Designing a minibinder against a Pseudomonadota protein required for attachment to host cells

This site on the Pseudomonadota protein required for attachment to host cells posed a mixed chemical problem. Its helices, strands and loops presented hydrophobic side chains alongside charged groups and exposed backbone. A binder had to cover the nonpolar surface while compensating polar groups for the water it displaced.

The target sequence: MAKTWVVVADSSKARILMAEKPGMGLSEIDSLEHPEGRLHEQELTSDLPGKAFDSGGEGRHAMGASVDPKKHEAIKFSKRVVDYLEAGRNAGSFTKLYLIASPAFLGQLREHLSSPLQHIVQGSIDKNLVAQDEKAIRALLPEYL

The starting minibinder, 63 residues long: GGPKEEARDAAQHFIFNRNLSREELERIRDALSRGIEEARAEGDKEDYSYFRWKRAQVEERLQ

Backbone model:
Amino acid sequence: MAKTWVVVADSSKARILMAEKPGMGLSEIDSLEHPEGRLHEQELTSDLPGKAFDSGGEGRHAMGASVDPKKHEAIKFSKRVVDYLEAGRNAGSFTKLYLIASPAFLGQLREHLSSPLQHIVQGSIDKNLVAQDEKAIRALLPEYL
Amino acid sequence: GGPKEEARDAAQHFIFNRNLSREELERIRDALSRGIEEARAEGDKEDYSYFRWKRAQVEERLQ
Repeated sequence: MAKTWVVVADSSKARILMAEKPGMGLSEIDSLEHPEGRLHEQELTSDLPGKAFDSGGEGRHAMGASVDPKKHEAIKFSKRVVDYLEAGRNAGSFTKLYLIASPAFLGQLREHLSSPLQHIVQGSIDKNLVAQDEKAIRALLPEYL
Repeated sequence: GGPKEEARDAAQHFIFNRNLSREELERIRDALSRGIEEARAEGDKEDYSYFRWKRAQVEERLQ
């Protein structure tokens, strides 16, 4: 019996939905939350004595390649989501996967997917649908999952 | 190989490549169309619905 998982996510929350059979609807089986995904860059910079005032002119950060705090938290959360999916794959909980996420977060998920997970991804939608009900989400997917 | 297998390969290429040219998207669309025809001929409802769904996504990007 092939089960399909559908991840619906943004940088602060991931809903794990499942269809038991290809033609069935979706039900939420789990969710992951990452409150730090809503951090303001200002909170991190206001803790540094000169940082807010240095923003006035220089075009270069001290490291040059540093990741902003918001992207850093999104990377952390995307790895958590991928780890969750990998555990489910290893347990045989699903054989097909759909990814629905805000554009930037979808990119982060793609970067961290293992090759076995990539092989079972059937499709993706680059929209933040975290607040949408299960029927609305289901309507955007193929009739047989 | 066969048209359905080619369509699945094309779908995978589309999923993980954001910077496909118009020509590449057209090739993917055409591979999906051939997979649709084979799935229809075989009565394969799952592949038929999937390939049509994927082709619609590719066509949306071609707009």

Every structure and binding outcome described here was computed, and none was measured.

The starting binder met the target mainly through two helices. Helix 1 placed Gln12, Ile15 and Phe16 against the target's stretch from Arg110 to Gly123. Helix 3 presented Lys45, Glu46, Tyr50, Trp53, Lys54 and Gln57 to the target's strands and neighbouring loops. Each round applied one edit to the template, meaning the best design up to that point.

Round 1. Given E60A, the model expected better binding than for the starting design. Neither glutamate nor alanine at this position in binder helix 3 kept a steady contact with the target, so the contacts did not explain the gain. Alanine's preference for helices may have helped indirectly. The edit was carried into the template.

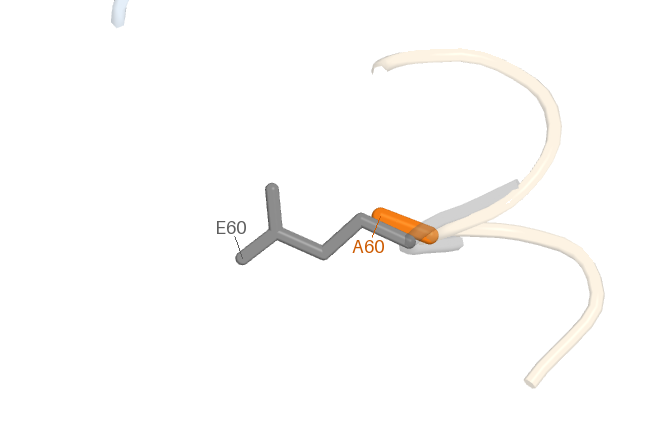
E60A, with no target residue near enough to draw; close-ups show the old side chain in gray, the new one in orange and any target residues in blue. The close-ups each come from a single predicted structure, whose polar contacts are dashed; the text goes by what most predictions agree on, which may be fewer bonds.

Round 2. Basically, I15R pushed predicted binding sharply downward. Ile15, in binder helix 1, had rested against the target's Val121, Gln122 and Gly123 while its backbone hydrogen-bonded to Arg110. Arginine stayed against Val121 and bonded to its backbone, but gave up the other partners. A compact, branched hydrophobe probably fitted this surface better than a long, charged chain. The template kept Ile15.

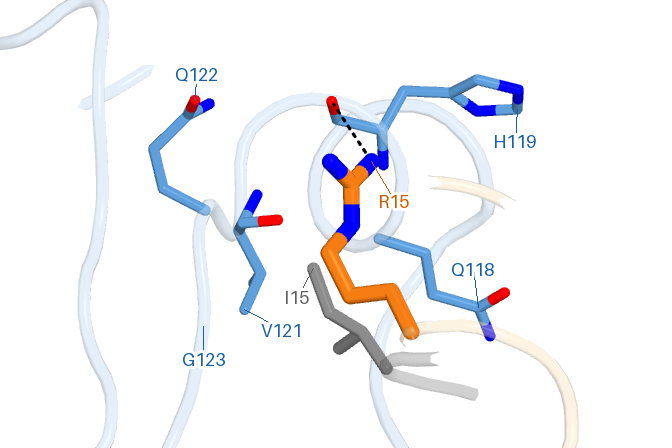
I15R beside target residues Gln118, His119, Val121, Gln122 and Gly123.

Round 3. Under the Q12I variant, interaction with the target was predicted to be strongly disfavoured. Gln12, in binder helix 1, had hydrogen-bonded to the backbone of the target's Val121. With isoleucine, the model could not place the binder reliably. A hydrocarbon side chain cannot replace an amide's hydrogen bond, which was a likely cause. The edit was dropped.

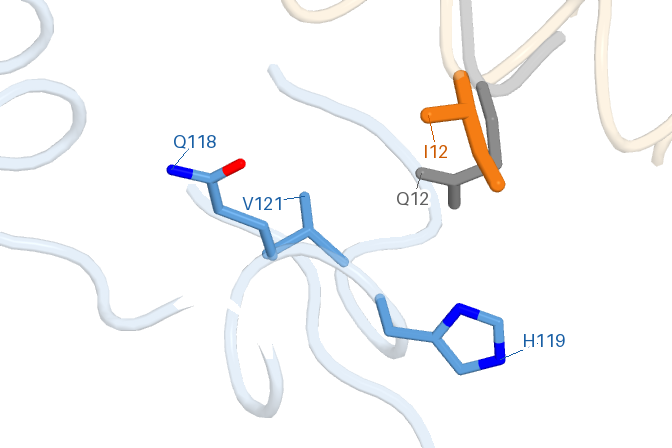
Q12I with target residues Gln118, His119 and Val121.

Round 4. In silico, K45L lowered predicted affinity greatly. Lys45, in binder helix 3, had lain against the target's Tyr144, and the leucine variant had no dependable bound arrangement. Lysine can lay its flexible carbon chain along an aromatic ring while leaving its charge in water, a combination that leucine may have been unable to imitate. Lys45 stayed.

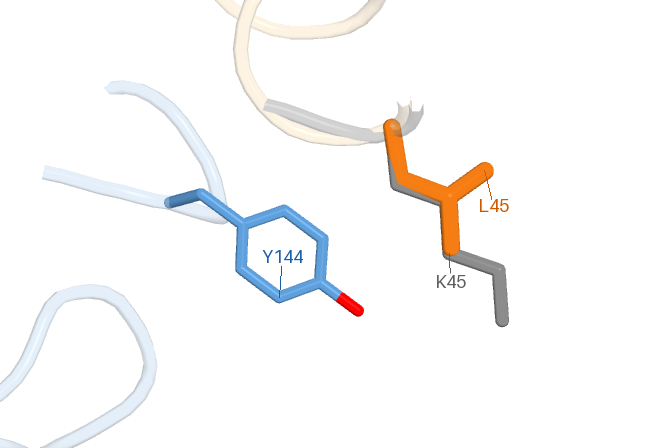
K45L overlaid on the template's pose, with the target's Tyr144.

Round 5. Given W53I, the model expected diminished binding. Trp53, in binder helix 3, had nestled among the target's Tyr98, Gly123, Ile125, Leu141 and Pro142 and hydrogen-bonded to the backbone of Leu140. The variant bound in a different pose, in which Ile53 had no lasting contact with the target. Isoleucine was presumably too small to span this largely hydrophobic patch, and it lacked the indole NH. The template was unchanged.

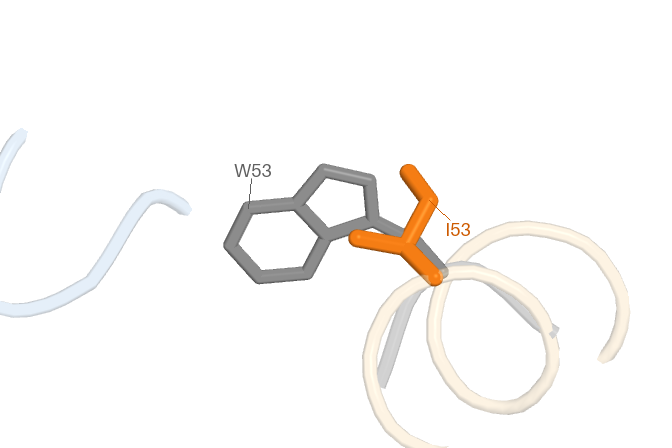
W53I with the earlier binder overlaid on the variant's pose and no target residue near enough to draw.

Round 6. Basically, W53M drove modelled binding far downward. No trustworthy pose emerged to replace the one in which the binder's tryptophan had bridged the target's strands and the region around Leu141. Methionine is long and hydrophobic, but offers neither a rigid, flat face nor a donor for the target's Leu140 backbone. Hydrophobicity alone appeared insufficient, and Trp53 was retained.

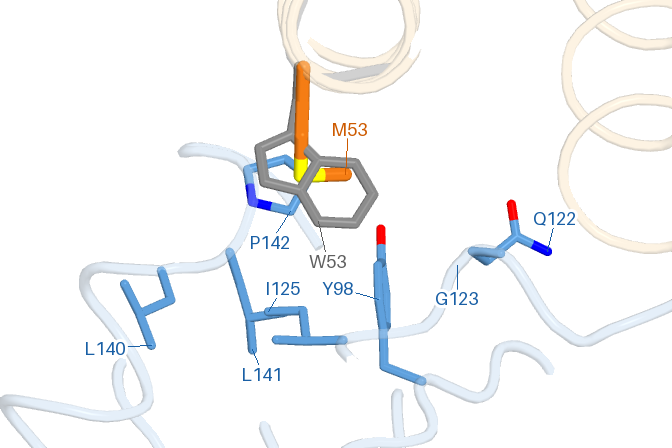
W53M overlaid on the template's pose, with target residues including Tyr98, Ile125, Leu140, Leu141 and Pro142.

Round 7. Under the E46D variant, the computed interaction was heavily disfavoured. In this template, Glu46 of binder helix 3 had sat against the target's Pro22 and Tyr144, and in the starting design it had also formed a salt bridge with the target's Lys96. Aspartate preserved the charge, yet left the binder's placement uncertain. Since it is shorter by one methylene, reach probably mattered. The edit was set aside.

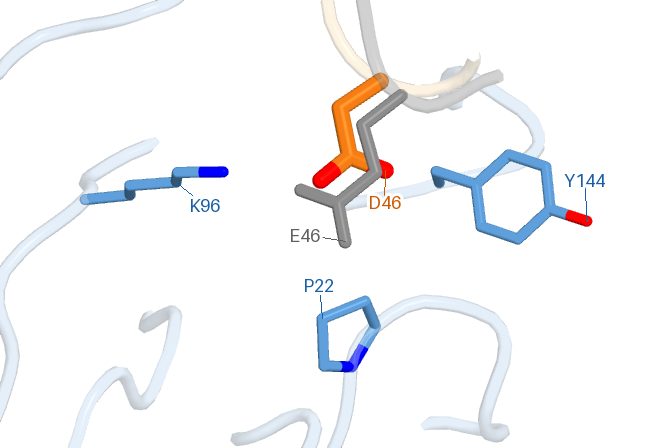
E46D with target residues Pro22, Lys96 and Tyr144.

Round 8. In silico, E46I cut expected affinity severely. Isoleucine might in principle have suited the rings of the target's Pro22 and Tyr144, which glutamate had touched, but the model found no convincing complex. Together with the aspartate result, this suggested that the position needed glutamate's length, perhaps along with its acidic tip. Glu46 remained.

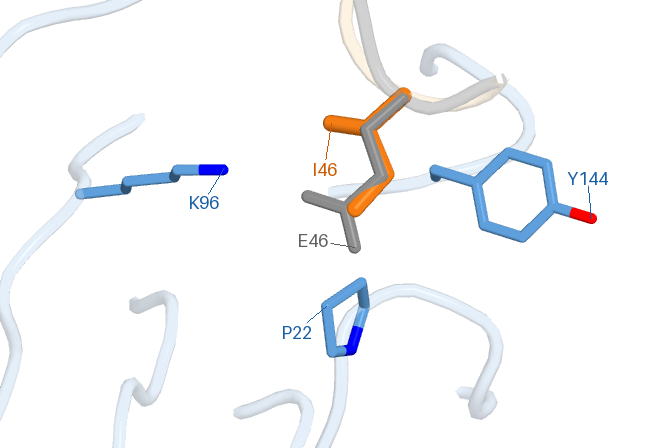
E46I overlaid on the template's pose, with target residues Pro22, Lys96 and Tyr144.

Round 9. Given K45F, the model expected much weaker binding. Phenylalanine can stack with tyrosine, but replacing the binder lysine that lay on the target's Tyr144 yielded no reliable pose in which to look for stacking. Both an aliphatic and an aromatic hydrophobe had now fared poorly here, pointing to lysine's charge or flexibility as the useful property. The template kept Lys45.

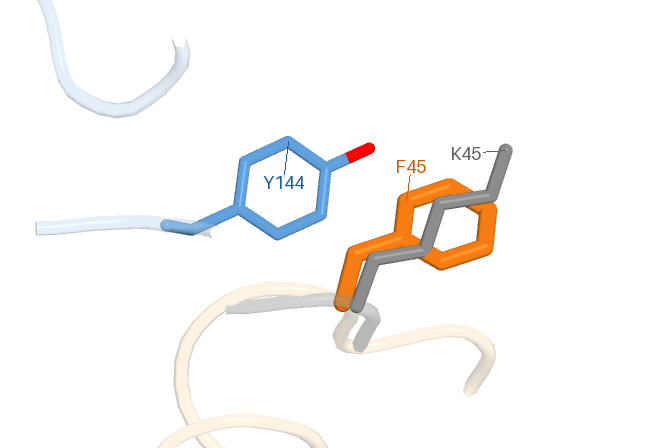
K45F overlaid on the template's pose, next to the target's Tyr144.

Round 10. Basically, Q12Y sent predicted binding steeply downward. The binder's glutamine had bonded to the target's Val121 backbone, whereas the tyrosine variant could not be positioned with confidence. Tyrosine can form hydrogen bonds too, but its hydroxyl sits at the far end of a bulky ring and probably could not reproduce the amide's geometry. The edit was discarded.

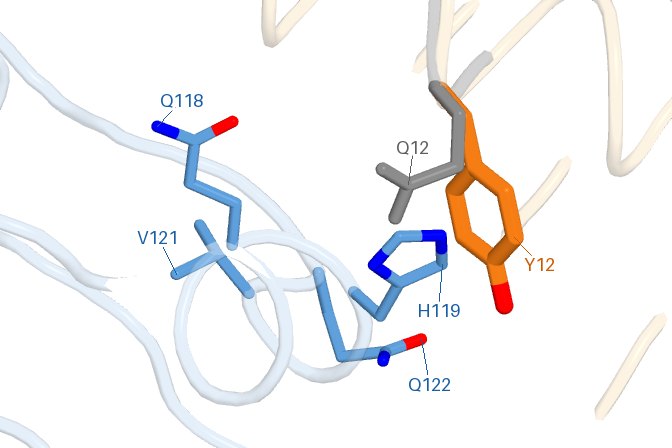
Q12Y overlaid on the template's pose, with target residues Gln118, His119, Val121 and Gln122.

Round 11. Under the R18Q variant, interaction with the target was predicted to be favoured. Arg18, in a binder loop, had made no persistent contact in the template, although in the starting design it had lain close to the target's Arg110, another positive charge. Gln18 settled against Arg110. Removing the repulsion plausibly allowed a neutral, polar side chain to approach. R18Q joined E60A in the template.

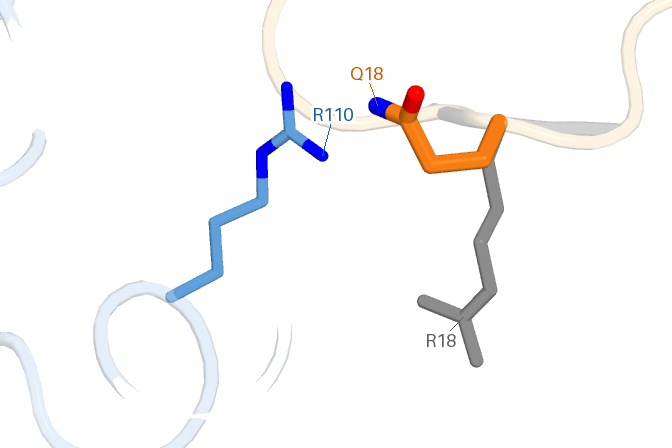
R18Q with the target's Arg110.

Round 12. In silico, Q12L reduced predicted affinity by a wide margin. In the updated template, the binder's Gln12 had bonded to the backbone of the target's Gln118, and leucine left no credible bound pose. Leucine is close to glutamine in size, so the result strengthened the inference that this position depended on an amide reaching the target's backbone, even though the exact partner varied between templates. Gln12 stayed.

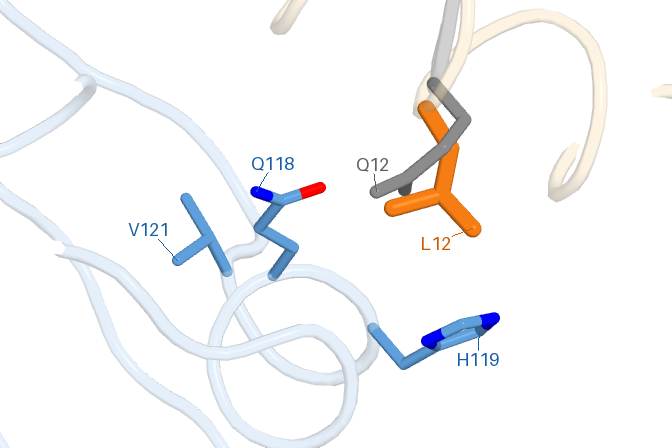
Q12L beside target residues Gln118, His119 and Val121.

Round 13. Given Y50K, the model expected improved binding. Tyr50, in binder helix 3, had leaned on the target's Gln122 and bonded to its backbone. Lys50 hydrogen-bonded to Gln122 and also lay against the target's Pro142 and Leu145. Elsewhere, the binder's Ser49 gained a hydrogen bond to the target's Tyr144 backbone, while the binder's Ile15 lost touch with Gln122. Closer engagement of the target's C-terminal loop apparently outweighed that loss and the new lysine's proximity to the like-charged target Lys96. Y50K was carried forward.

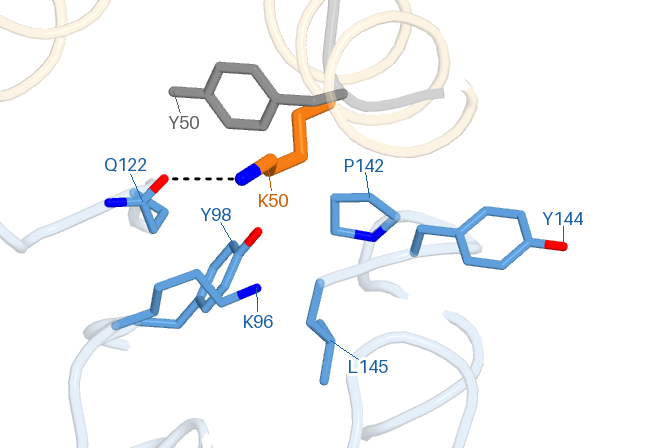
Y50K among target residues Lys96, Tyr98, Gln122, Pro142, Tyr144 and Leu145.

Round 14. Basically, Q57K pushed computed binding a long way downward. Gln57, in binder helix 3, had hydrogen-bonded to the strand backbone at the target's Ser124. Lysine only grazed Ser124 and Ile125, and the binder's Gln12 also lost its bond to the target's Val121 backbone. An amide can both donate and accept hydrogen bonds, which may have suited this strand better than lysine's donor-only tip. The edit was not kept.

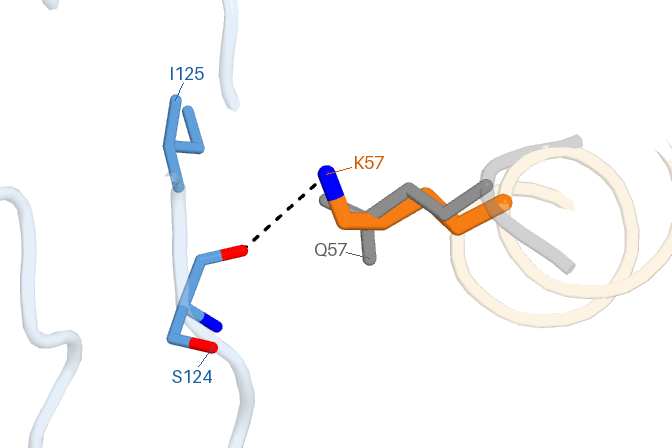
Q57K with target residues Ser124 and Ile125.

Round 15. Under the E46R variant, the modelled interaction was strongly disfavoured. The binder's Glu46 had contacted the target's Pro22 and Tyr144 and, in this template, formed a salt bridge with Lys96. Arginine retained Pro22 and bonded to the target's Leu145 backbone, but left Tyr144 and pressed against the positive Lys96. Turning attraction into repulsion likely cost more than the new bond returned. The template kept Glu46.

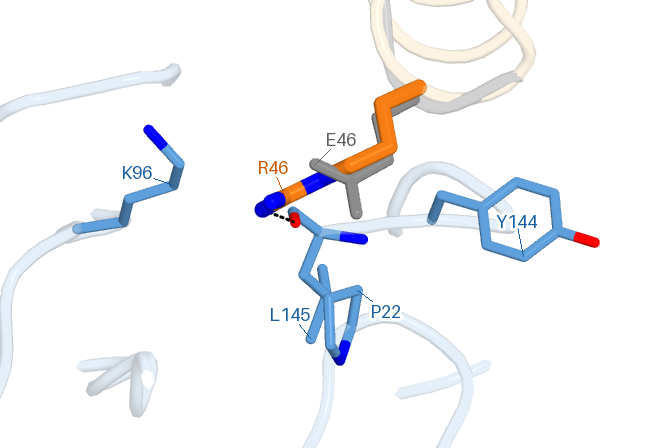
E46R with target residues Pro22, Lys96, Tyr144 and Leu145.

Round 16. In silico, K50Q left predicted affinity about the same. The binder's Gln50 preserved the packing against the target's Pro142 and Leu145, exchanged the hydrogen bond to Gln122 for one to the Leu145 backbone, and removed the like charge near Lys96. The shared packing and a polar tip therefore seemed more important than positive charge. With no clear gain, Lys50 stayed.

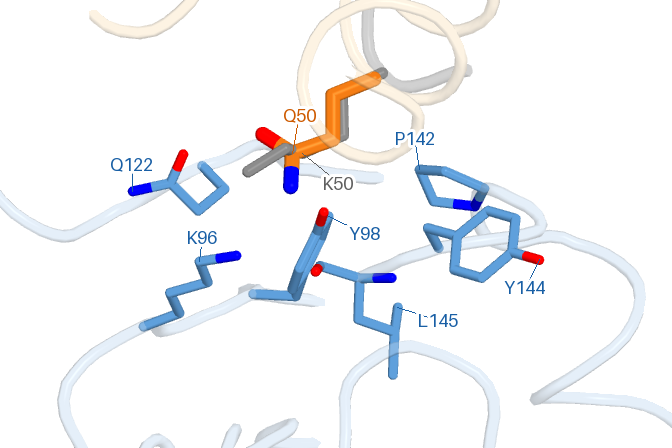
K50Q among target residues Lys96, Tyr98, Gln122, Pro142, Tyr144 and Leu145.

Round 17. Given F16E, the model expected greatly diminished binding. Phe16, in binder helix 1, had fitted against the target's Arg110, Leu113, Gln118 and Val121, of which glutamate kept only Gln118. The binder also lost the bonds from Gln12 to target Val121 and from Lys50 to target Gln122, along with Glu46's salt bridge. New contacts from its Ile15 to target Gln122 and its Lys50 to the target's Leu145 backbone did not compensate. A carboxylate on this partly hydrophobic patch probably unsettled the wider interface, despite the nearby arginine. Phe16 was retained.

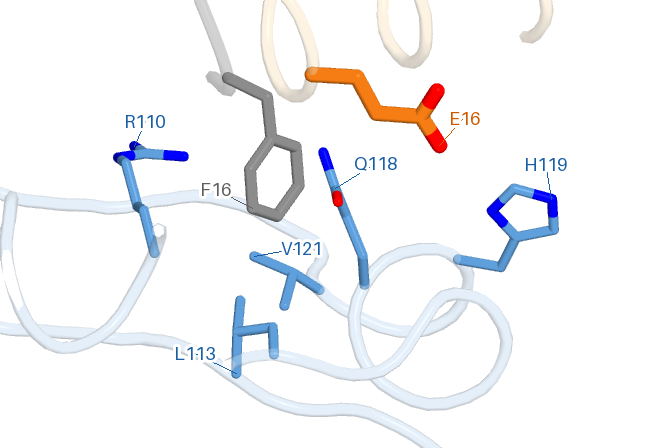
F16E with target residues Arg110, Leu113, Gln118, His119 and Val121.

Round 18. Basically, W53F moved predicted binding sharply downward. The binder's Phe53 still touched the target's Ile125, Leu141 and Pro142, but lost tryptophan's contacts with Tyr98 and Gly123 and its bond to the Leu140 backbone. The binder's Lys50 also came away from target Pro142. As with isoleucine and methionine, the missing feature could have been the indole's breadth, its NH or both. The edit was dropped.

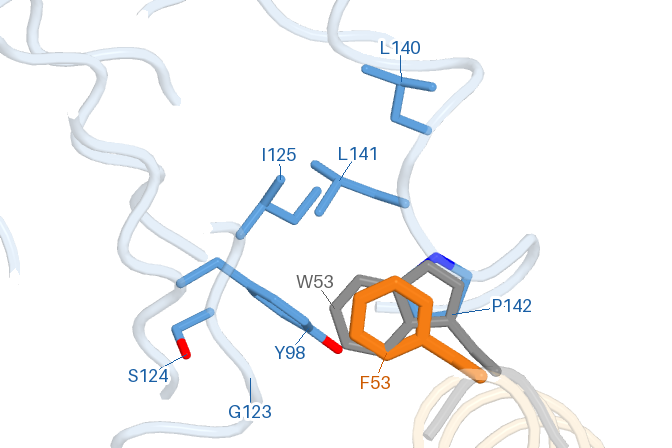
W53F among target residues including Tyr98, Gly123, Ile125, Leu140, Leu141 and Pro142.

The best design overall was the template established in round 13, carrying E60A, R18Q and Y50K. It was predicted to bind far better than the starting design, and its interface was modelled with confidence.

Its sequence: GGPKEEARDAAQHFIFNQNLSREELERIRDALSRGIEEARAEGDKEDYSKFRWKRAQVEARLQ

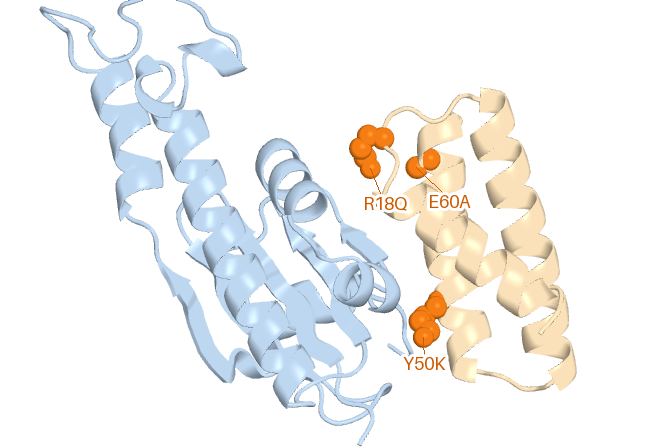
The final complex, with the target in pale blue, the binder in pale orange and the side chains that differ from the start as orange spheres.

The predictions favoured a binder with hydrophobic anchors on both contacting helices. On helix 1, Ile15 and Phe16 covered the surface around the target's Val121. On helix 3, Trp53 spanned the patch between the target's Tyr98 and Pro142 while bonding to the Leu140 backbone. Around these anchors, the model preferred glutamines at binder positions 12 and 57 to meet exposed backbone, Lys45 against the target's Tyr144, and a full-length acid, Glu46, within reach of the target's Lys96.

The predicted gains came from outside those anchors: a neutral amide at binder position 18 beside the target's Arg110, a long, polar-tipped lysine or glutamine at 50 against the target's C-terminal loop, and alanine at 60, which made no steady contact. The predictions argued against shrinking Trp53, putting charge at 15, 16 or 57, shortening Glu46 or reversing its charge, and substituting hydrophobic or aromatic side chains at 12 or 45.